Mutational analysis of a minibinder against a Rhizobium antibiotic biosynthesis monooxygenase

The site on this Rhizobium antibiotic biosynthesis monooxygenase posed a problem of mixed chemistry. Its largely helical surface placed acidic and basic side chains among aromatic and aliphatic ones, so a binder had to cover nonpolar groups while accommodating charges of both signs. All structures and binding effects reported here were predicted from computer models of the interface, and none was measured.

Target sequence: MHLIQLFIPAAPQATIDIGDIIATIQREMTERHGGVTAYLNSPAKGLWSNDEGTEEDTVIVIEVMVGSLDRAWWRQYRRELERLLGQDELLVRALPVETL

Starting binder sequence: MSAAERRERLERAARAFARRMEEEGKDDGRFLSLSIEMSSSNPNVLLLWLASDSYSRVFKFTLLDDGSVEPELLMKIPRN

Co-folded model of the target and the binder:
């Protein structure tokens, strides 16, 4: 089992806004894997991260648990997201995990 | 134009587009599902999800000032 982390810029160079991008990701991950969690990495209140970043530095972290890691599919999904976000290299991590 | 009228125009355009895609998309296999969701932040935008045996596609539909609706392909992902 793997935890997938997508690091999405909050102010992307995209033809749609960030809210619709997140909804697109959430729907795809819910259909494929049964759920997704999104975190704002730059806080509105400044209590859970360093407030030295600007809006341009804000990152939304989307996490999804996958039973098996299809690396080819995830590389293609990352490329589609890069195109959608106007991002040259989108950070996507896969961490092996166990559920208890 | 009211929010309900905008939604209706966008939904109507998206569903008509999906019917044309199904009729023309022979290489995609069987179409499995269609889902429609209004943009949470732009009342003139609707998202359409089309899933077939082969691919998931996401389209953006924009209601323009002249009342026409413009489609744009946002993503095409294999379903494998």
């Amino acid at each position: 089992m793997h935890l997938i982390q997508l690091f999405i810029p909050a102010a992307p160079q995209a033809t749609i806004d960030i809210g619709d991008i997140i909804a697109t990701i959430q729907r795809e991950m819910t259909e494929r894997h049964g759920g997704v969690t999104a975190y704002l990495n730059s806080p509105a209140k400044g209590l859970w991260s360093n407030d030295e970043g600007t809006e341009e530095d804000t990152v939304i972290v989307i996490e999804v648990m996958v039973g098996s890691l299809d690396r080819a599919w995830w590389r293609q999904y990352r490329r589609e997201l890069e195109r959608l976000l106007g991002q040259d290299e989108l950070l996507v991590r896969a961490l092996p995990v166990e559920t208890l | 134009m009211s929010a309900a009228e905008r939604r209706e125009r966008l939904e109507r355009a998206a569903r008509a587009f999906a019917r044309r895609m199904e009729e023309e998309g022979k290489d995609d296999g069987r179409f499995l599902s269609l889902s429609i969701e209004m943009s949470s932040s732009n009342p003139n935008v609707l998202l359409l999800w089309l899933a077939s045996d082969s691919y998931s596609r996401v389209f953006k539909f924009t209601l323009l000032d002249d009342g026409s609706v413009e489609p744009e392909l946002l993503m095409k992902i294999p379903r494998n």

The 80-residue binder faced the target with four strands and adjoining loops. The first three strands lay near the target's Thr15, Ile16, Asp20, Thr24 and Arg27, and the fourth met a helix running from Trp73 to Leu84. Each variant was made from, and compared with, the best design to that point, called the incumbent. All mutations were in the binder.

(1) Changing glutamate 37 to aspartate in the first strand was predicted to diminish binding sharply. Glu37 had formed a salt bridge with the target's Arg27, and the variant could not be placed reliably on the target. Aspartate keeps the charge but is one methylene shorter, which suggested that reach mattered here.

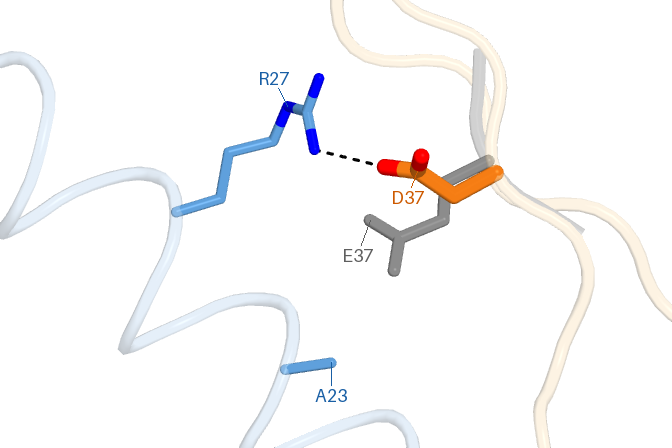
Glutamate 37 to aspartate near the target's Ala23 and Arg27, with the old side chain in gray, the new one in orange and target residues in blue. Dashes in these pictures mark polar contacts in a single prediction; the text goes by what most predictions agree on, which may be fewer bonds.

(2) With arginine 79 to aspartate, in the terminal loop, the variant scored below the incumbent. Arg79 had only grazed the target's Glu31 and Arg32, whereas Asp79 made a salt bridge and a backbone hydrogen bond with Arg32. The binder's Ile77 also shifted from the target's Glu80 to Glu28. These contacts did not readily explain the decline.

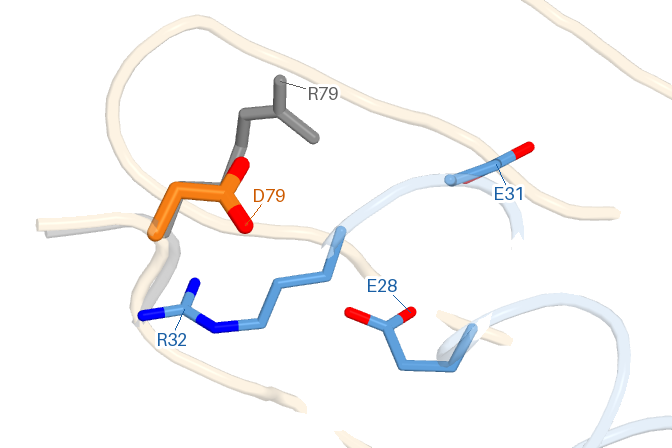
Arginine 79 to aspartate beside the target's Glu28, Glu31 and Arg32.

(3) The loop mutation serine 40 to glycine left predicted binding essentially unchanged. Serine had brushed the target's Gly19 and Asp20, and glycine remained marginally in contact with Asp20. The hydroxyl appeared to contribute little, and the incumbent was retained.

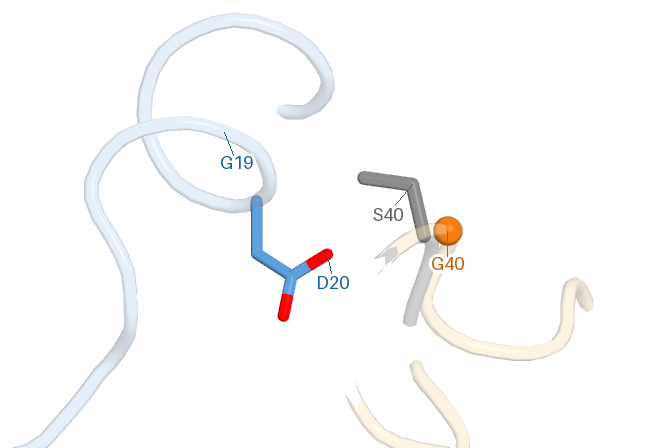
Serine 40 to glycine near the target's Gly19 and Asp20.

(4) Leucine 47 to alanine, lysine 76 to glycine and asparagine 80 to aspartate were together expected to reduce affinity greatly. No dependable binding geometry emerged. Leu47 had rested against the target's Asp20, the Lys76 backbone had hydrogen-bonded to its Glu80, and Asn80 had been peripheral. Lost packing or a more flexible fourth strand could have contributed, but the effects were inseparable.

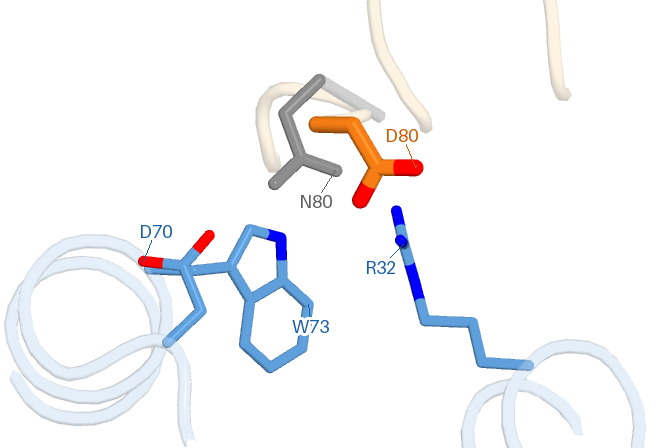
Asparagine 80 to aspartate near the target's Arg32, Asp70 and Trp73.

(5) A variant carrying tryptophan 49 to valine, in the second strand, scored far below the incumbent. The indole had covered the target's Thr24 and Arg27, and with valine the model found no convincing complex. A small branched side chain probably could not replace the broad ring spanning these two residues.

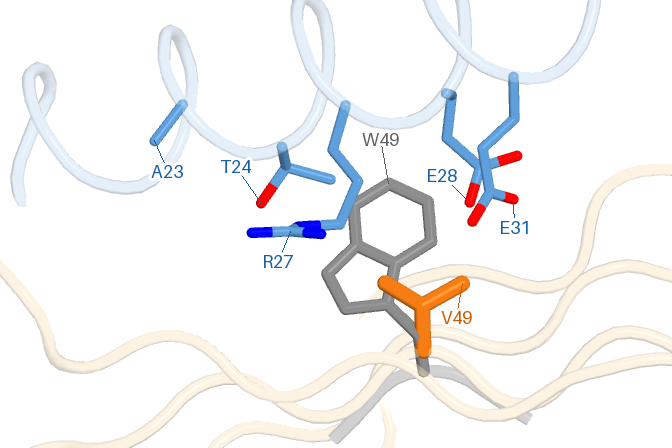
Tryptophan 49 to valine opposite the target's Thr24, Arg27 and Glu28.

(6) Combining serine 40 to tryptophan, valine 58 to arginine and asparagine 80 to histidine gave a variant predicted to bind worse. Trp40 lay against the target's Gly19 and Asp20 and hydrogen-bonded to the Gly19 backbone, while His80 stayed peripheral. Arg58 kept valine's contact with the target's Thr24 and added a hydrogen bond, but brought positive charge close to Arg27. That repulsion was a plausible, though unisolated, cause.

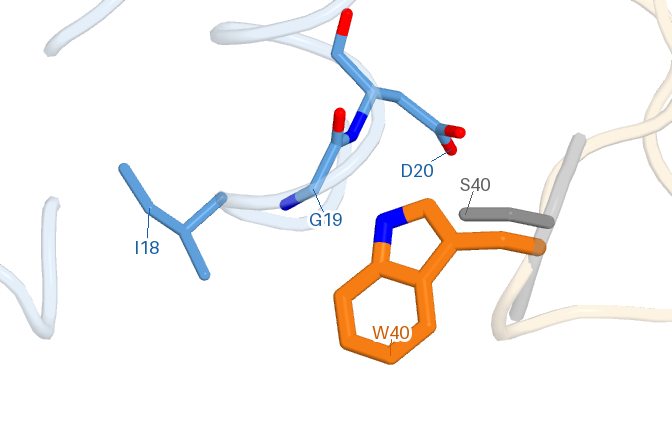
Serine 40 to tryptophan beside the target's Ile18, Gly19 and Asp20.

(7) Leucine 47 to lysine, in the second strand, scored about level with the incumbent and was not kept. Lysine preserved the packing against the target's Asp20, adding a salt bridge and a hydrogen bond to that residue's backbone. The binder's Lys60 gained a hydrogen bond to the target's Thr15, and Ile77 again moved from Glu80 to Glu28. The cost of desolvating charges may have offset the new polar contacts.

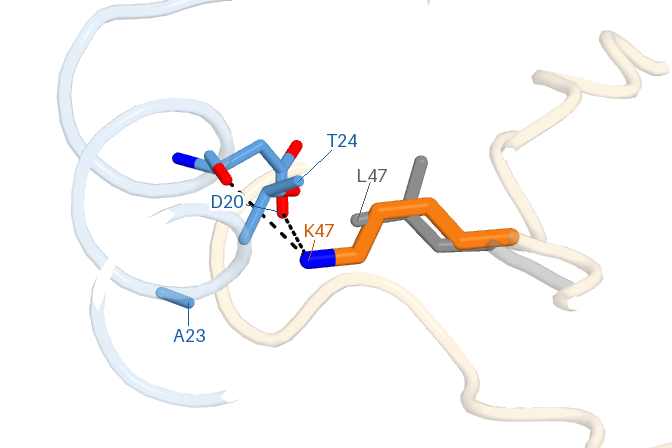
Leucine 47 to lysine near the target's Asp20, Ala23 and Thr24.

(8) In the third strand, lysine 60 to asparagine was expected to reduce affinity. Lysine had hydrogen-bonded to the backbone of the target's Thr15 and lain along Ile16, while asparagine made no persistent contact. The shorter side chain apparently could not reach this target loop.

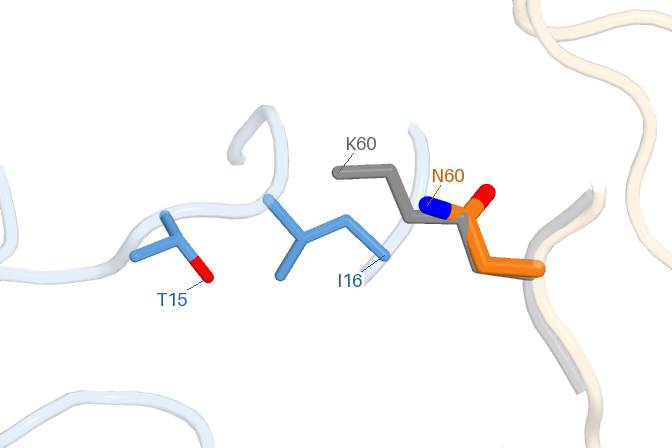
Lysine 60 to asparagine near the target's Thr15 and Ile16.

(9) Serine 35 to glutamate, leucine 74 to tyrosine and asparagine 80 to tyrosine jointly produced a steep fall in predicted binding. The variant's placement was uncertain. Ser35 had hydrogen-bonded to the target's Arg27, Leu74 had nestled against its Ile16 and Leu84, and Asn80 had contributed little. Larger side chains may have crowded the first two sites, although neither mutation was tested alone.

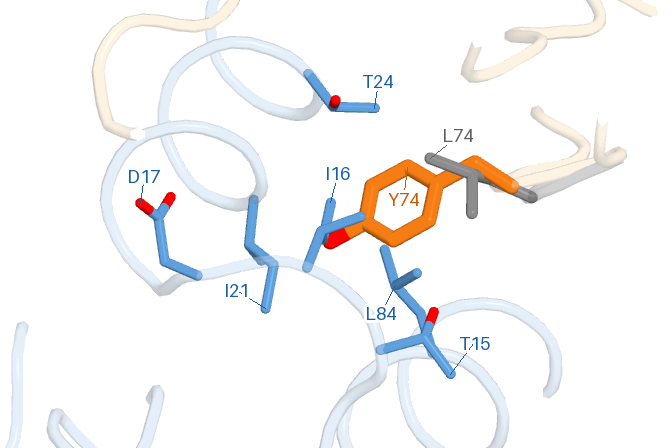
Leucine 74 to tyrosine near the target's Ile16, Ile21 and Leu84, with the variant overlaid on the earlier design's pose.

(10) The variant with serine 35 to alanine, serine 39 to alanine and lysine 60 to glutamate was predicted to bind much worse. It yielded no reliable complex. The mutations removed side chains that had hydrogen-bonded to the target's Arg27, Asp20 and Thr15 backbone, respectively. Glutamate also reversed a charge near the target's acidic residues, so several losses may have compounded.

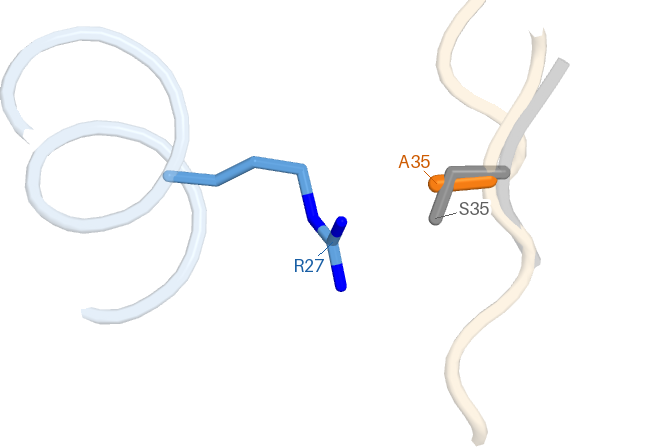
Serine 35 to alanine beside the target's Arg27, with the variant overlaid on the earlier design's pose.

(11) Serine 40 to glutamine, leucine 47 to glutamine and isoleucine 77 to leucine together scored below the incumbent. Gln40 remained marginal, Gln47 added hydrogen bonds to the target's Thr24 and Asp20 backbone, and Leu77 added contact with its Gln76. However, the binder's Trp49 left the target's Thr24 for Glu28 and Glu31, and Lys60 lost its hold on Thr15 and Ile16. Displacement of these established contacts may have outweighed the gains.

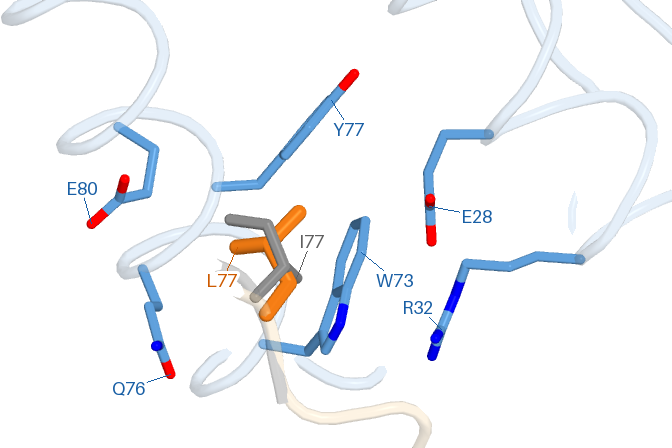
Isoleucine 77 to leucine among the target's Trp73, Gln76, Tyr77 and Glu80.

(12) Three fourth-strand mutations, methionine 75 to lysine, lysine 76 to arginine and isoleucine 77 to methionine, were predicted to diminish binding. Met75 had contacted the target's Tyr77, Glu80, Leu81 and Leu84; lysine gained a salt bridge to Glu28 but gave up Tyr77 and Leu81. Arg76 lacked the backbone hydrogen bond to the target's Glu80, and Met77 traded Glu80 for Gln76. The ion pair seemingly did not repay the combined losses.

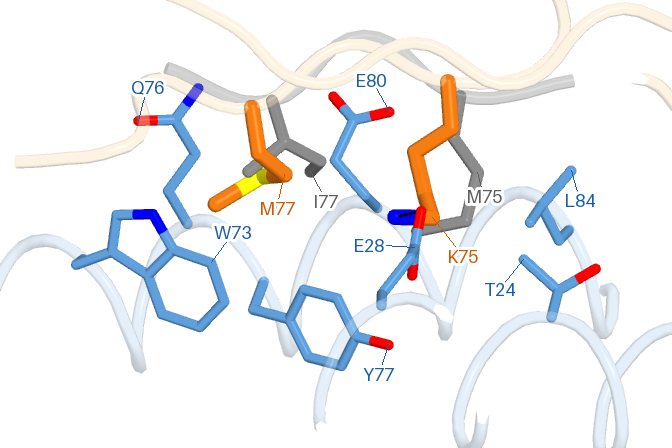
Methionine 75 to lysine and isoleucine 77 to methionine near the target's Glu28, Trp73, Tyr77, Glu80 and Leu84.

(13) With tryptophan 49 to isoleucine, lysine 60 to glutamate and leucine 74 to tyrosine, expected affinity dropped markedly. No binding mode was well supported. The original residues had covered the target's Thr24 and Arg27, Thr15 and Ile16, and Ile16 and Leu84, respectively. The result agreed with the single mutations at positions 49 and 60 but revealed little about position 74.

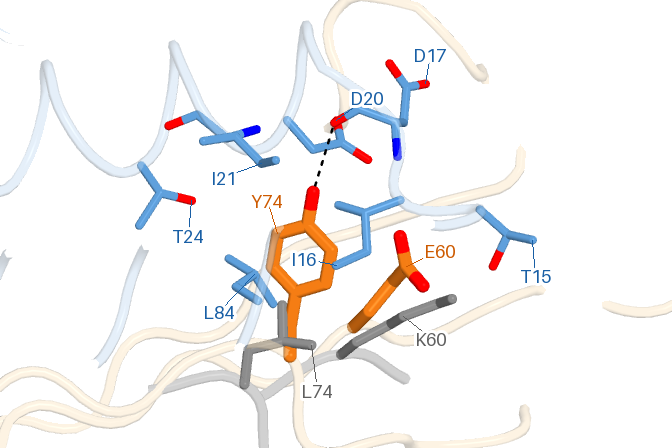
Leucine 74 to tyrosine and lysine 60 to glutamate near the target's Thr15, Ile16, Asp17 and Leu84.

(14) Glutamate 37 to tyrosine, methionine 75 to valine and arginine 79 to glutamine gave a variant that scored far below the incumbent. Its orientation on the target was unresolved. Tyrosine could not replace the salt bridge to the target's Arg27, and valine was probably too short to reach Leu81 and its neighbors. Either change could have been responsible, whereas Arg79 had made only fringe contacts.

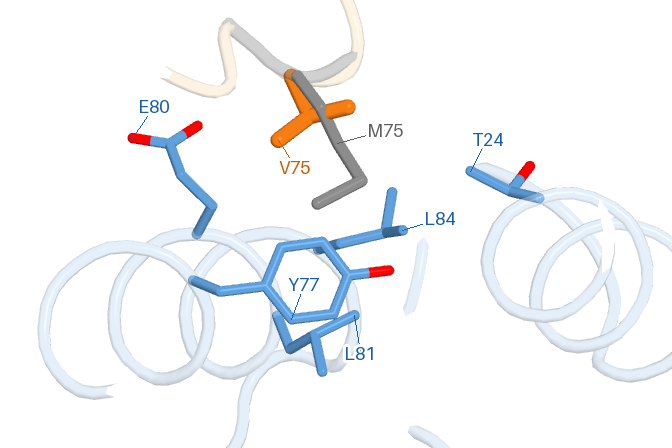
Methionine 75 to valine opposite the target's Tyr77, Glu80, Leu81 and Leu84, with the variant overlaid on the earlier design's pose.

(15) Serine 39 to threonine, serine 41 to lysine and proline 78 to tyrosine were collectively predicted to bind much worse. The complex could not be modelled with confidence. The serines had hydrogen-bonded to the target's Asp20 and Asp17, while Pro78 had touched its Gln76 and made backbone hydrogen bonds to Arg32 and Trp73. Added bulk in the loop or loss of proline's rigidity might have disturbed the fit.

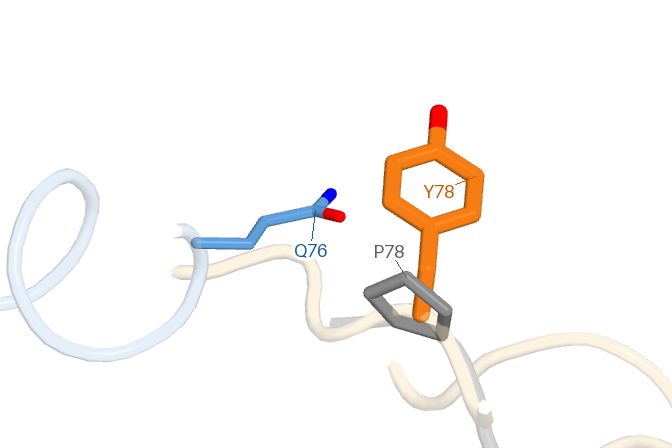
Proline 78 to tyrosine beside the target's Gln76, with the variant overlaid on the earlier design's pose.

(16) Isoleucine 77 to tyrosine, in the fourth strand, was predicted to boost binding greatly. Isoleucine had contacted the target's Trp73, Tyr77 and Glu80. Tyrosine kept the two aromatic partners and, in place of Glu80, leaned against Glu28 and hydrogen-bonded to it. A ring tipped with a hydroxyl appeared well suited to bridging the two target helices. This variant became the incumbent.

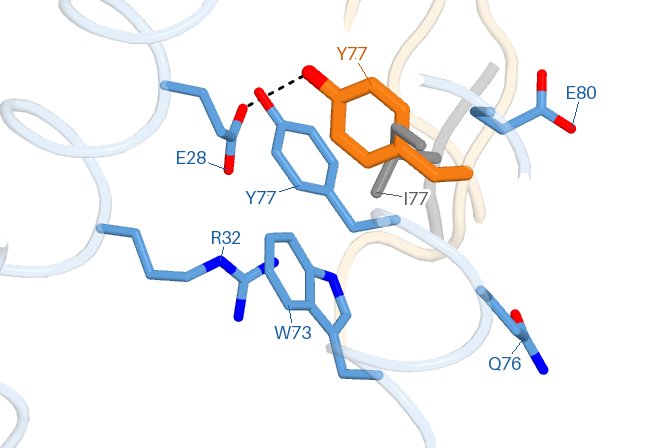
Isoleucine 77 to tyrosine among the target's Glu28, Trp73, Tyr77 and Glu80.

(17) Serine 40 to histidine, alanine 51 to lysine and lysine 76 to aspartate were together expected to enhance affinity. In the new incumbent, Ser40 had hydrogen-bonded to the target's Asp20 through both backbone and side chain; histidine kept the backbone bond and packed against that residue. Ala51 had lacked lasting contacts, but Lys51 formed salt bridges with the target's Glu28 and Glu31. Asp76 preserved the backbone bond to the target's Glu80, which the binder's Tyr77 now also touched. The salt bridges offered a likely explanation, but no mutation was isolated. All three were carried forward.

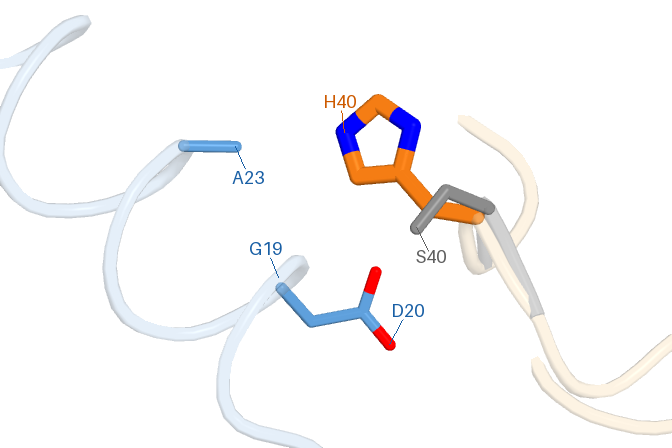
Serine 40 to histidine beside the target's Gly19, Asp20 and Ala23.

(18) Lysine 26 to glycine made no appreciable difference to predicted binding. Neither residue engaged the target from this loop, consistent with a position outside the interface. The incumbent was retained.

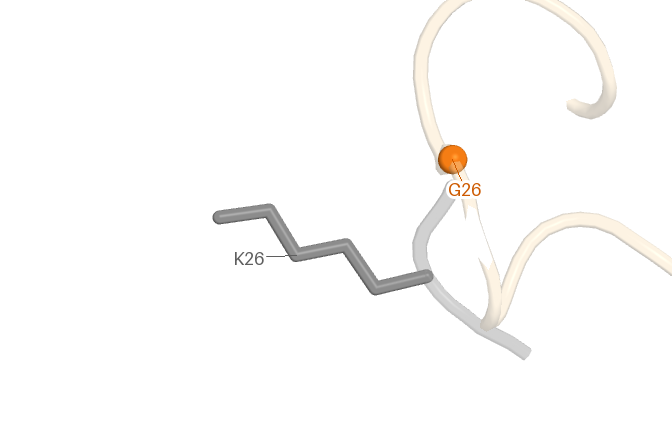
Lysine 26 to glycine, with the old binder overlaid on the new pose and no target residue close enough to draw.

(19) A variant with leucine 32 to valine, in the first strand, scored on a par with the incumbent and was not adopted. Neither side chain maintained contact with the target, and the conservative exchange was apparently tolerated.

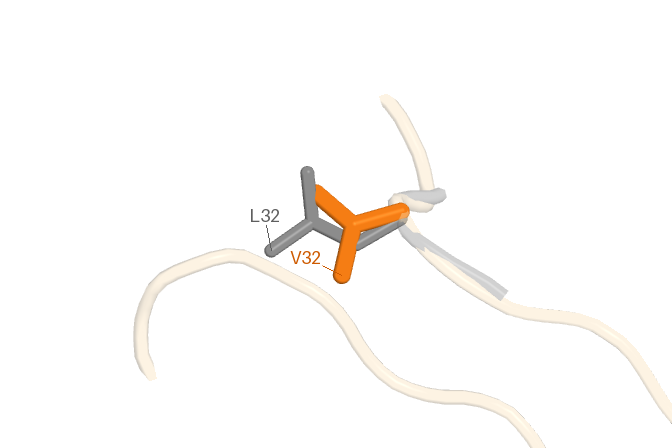
Leucine 32 to valine, with no target residue close enough to draw.

The best design was variant 17, which carried serine 40 to histidine, alanine 51 to lysine, lysine 76 to aspartate and isoleucine 77 to tyrosine. It scored far above the starting design, and its interface was predicted with confidence.

Final binder sequence: MSAAERRERLERAARAFARRMEEEGKDDGRFLSLSIEMSHSNPNVLLLWLKSDSYSRVFKFTLLDDGSVEPELLMDYPRN

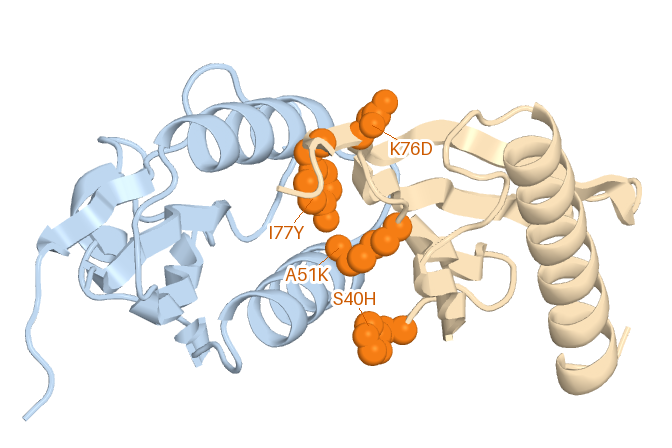
The final complex, with the target in pale blue, the binder in pale orange and side chains that differ from the start as orange spheres.

Overall, the predictions favored a long acidic side chain at binder position 37 and a broad aromatic one at 49, both engaging the target's Arg27, and a long lysine at 60 reaching its Thr15 and Ile16. The clearest gain came from tyrosine at 77, which joined aromatic packing on the target's Trp73 and Tyr77 to a hydrogen bond with Glu28.

Evidence from combined mutations was less direct. It favored lysine at binder position 51 opposite the target's Glu28 and Glu31, leucine at 74 and methionine at 75 against the nonpolar patch around Leu84, and proline at 78. It also supported keeping serines at 35, 39 and 41 to hydrogen-bond with the target's Arg27, Asp20 and Asp17. Binder positions 26, 32, 40 and 47 each tolerated a substitution.

The predictions argued against shortening the side chains at 37, 49 and 60 and, more tentatively, against positive charge at 58 near the target's Arg27 or at 75 in the nonpolar patch. A new salt bridge was not sufficient by itself, and the favored designs added contacts while leaving the main existing ones in place.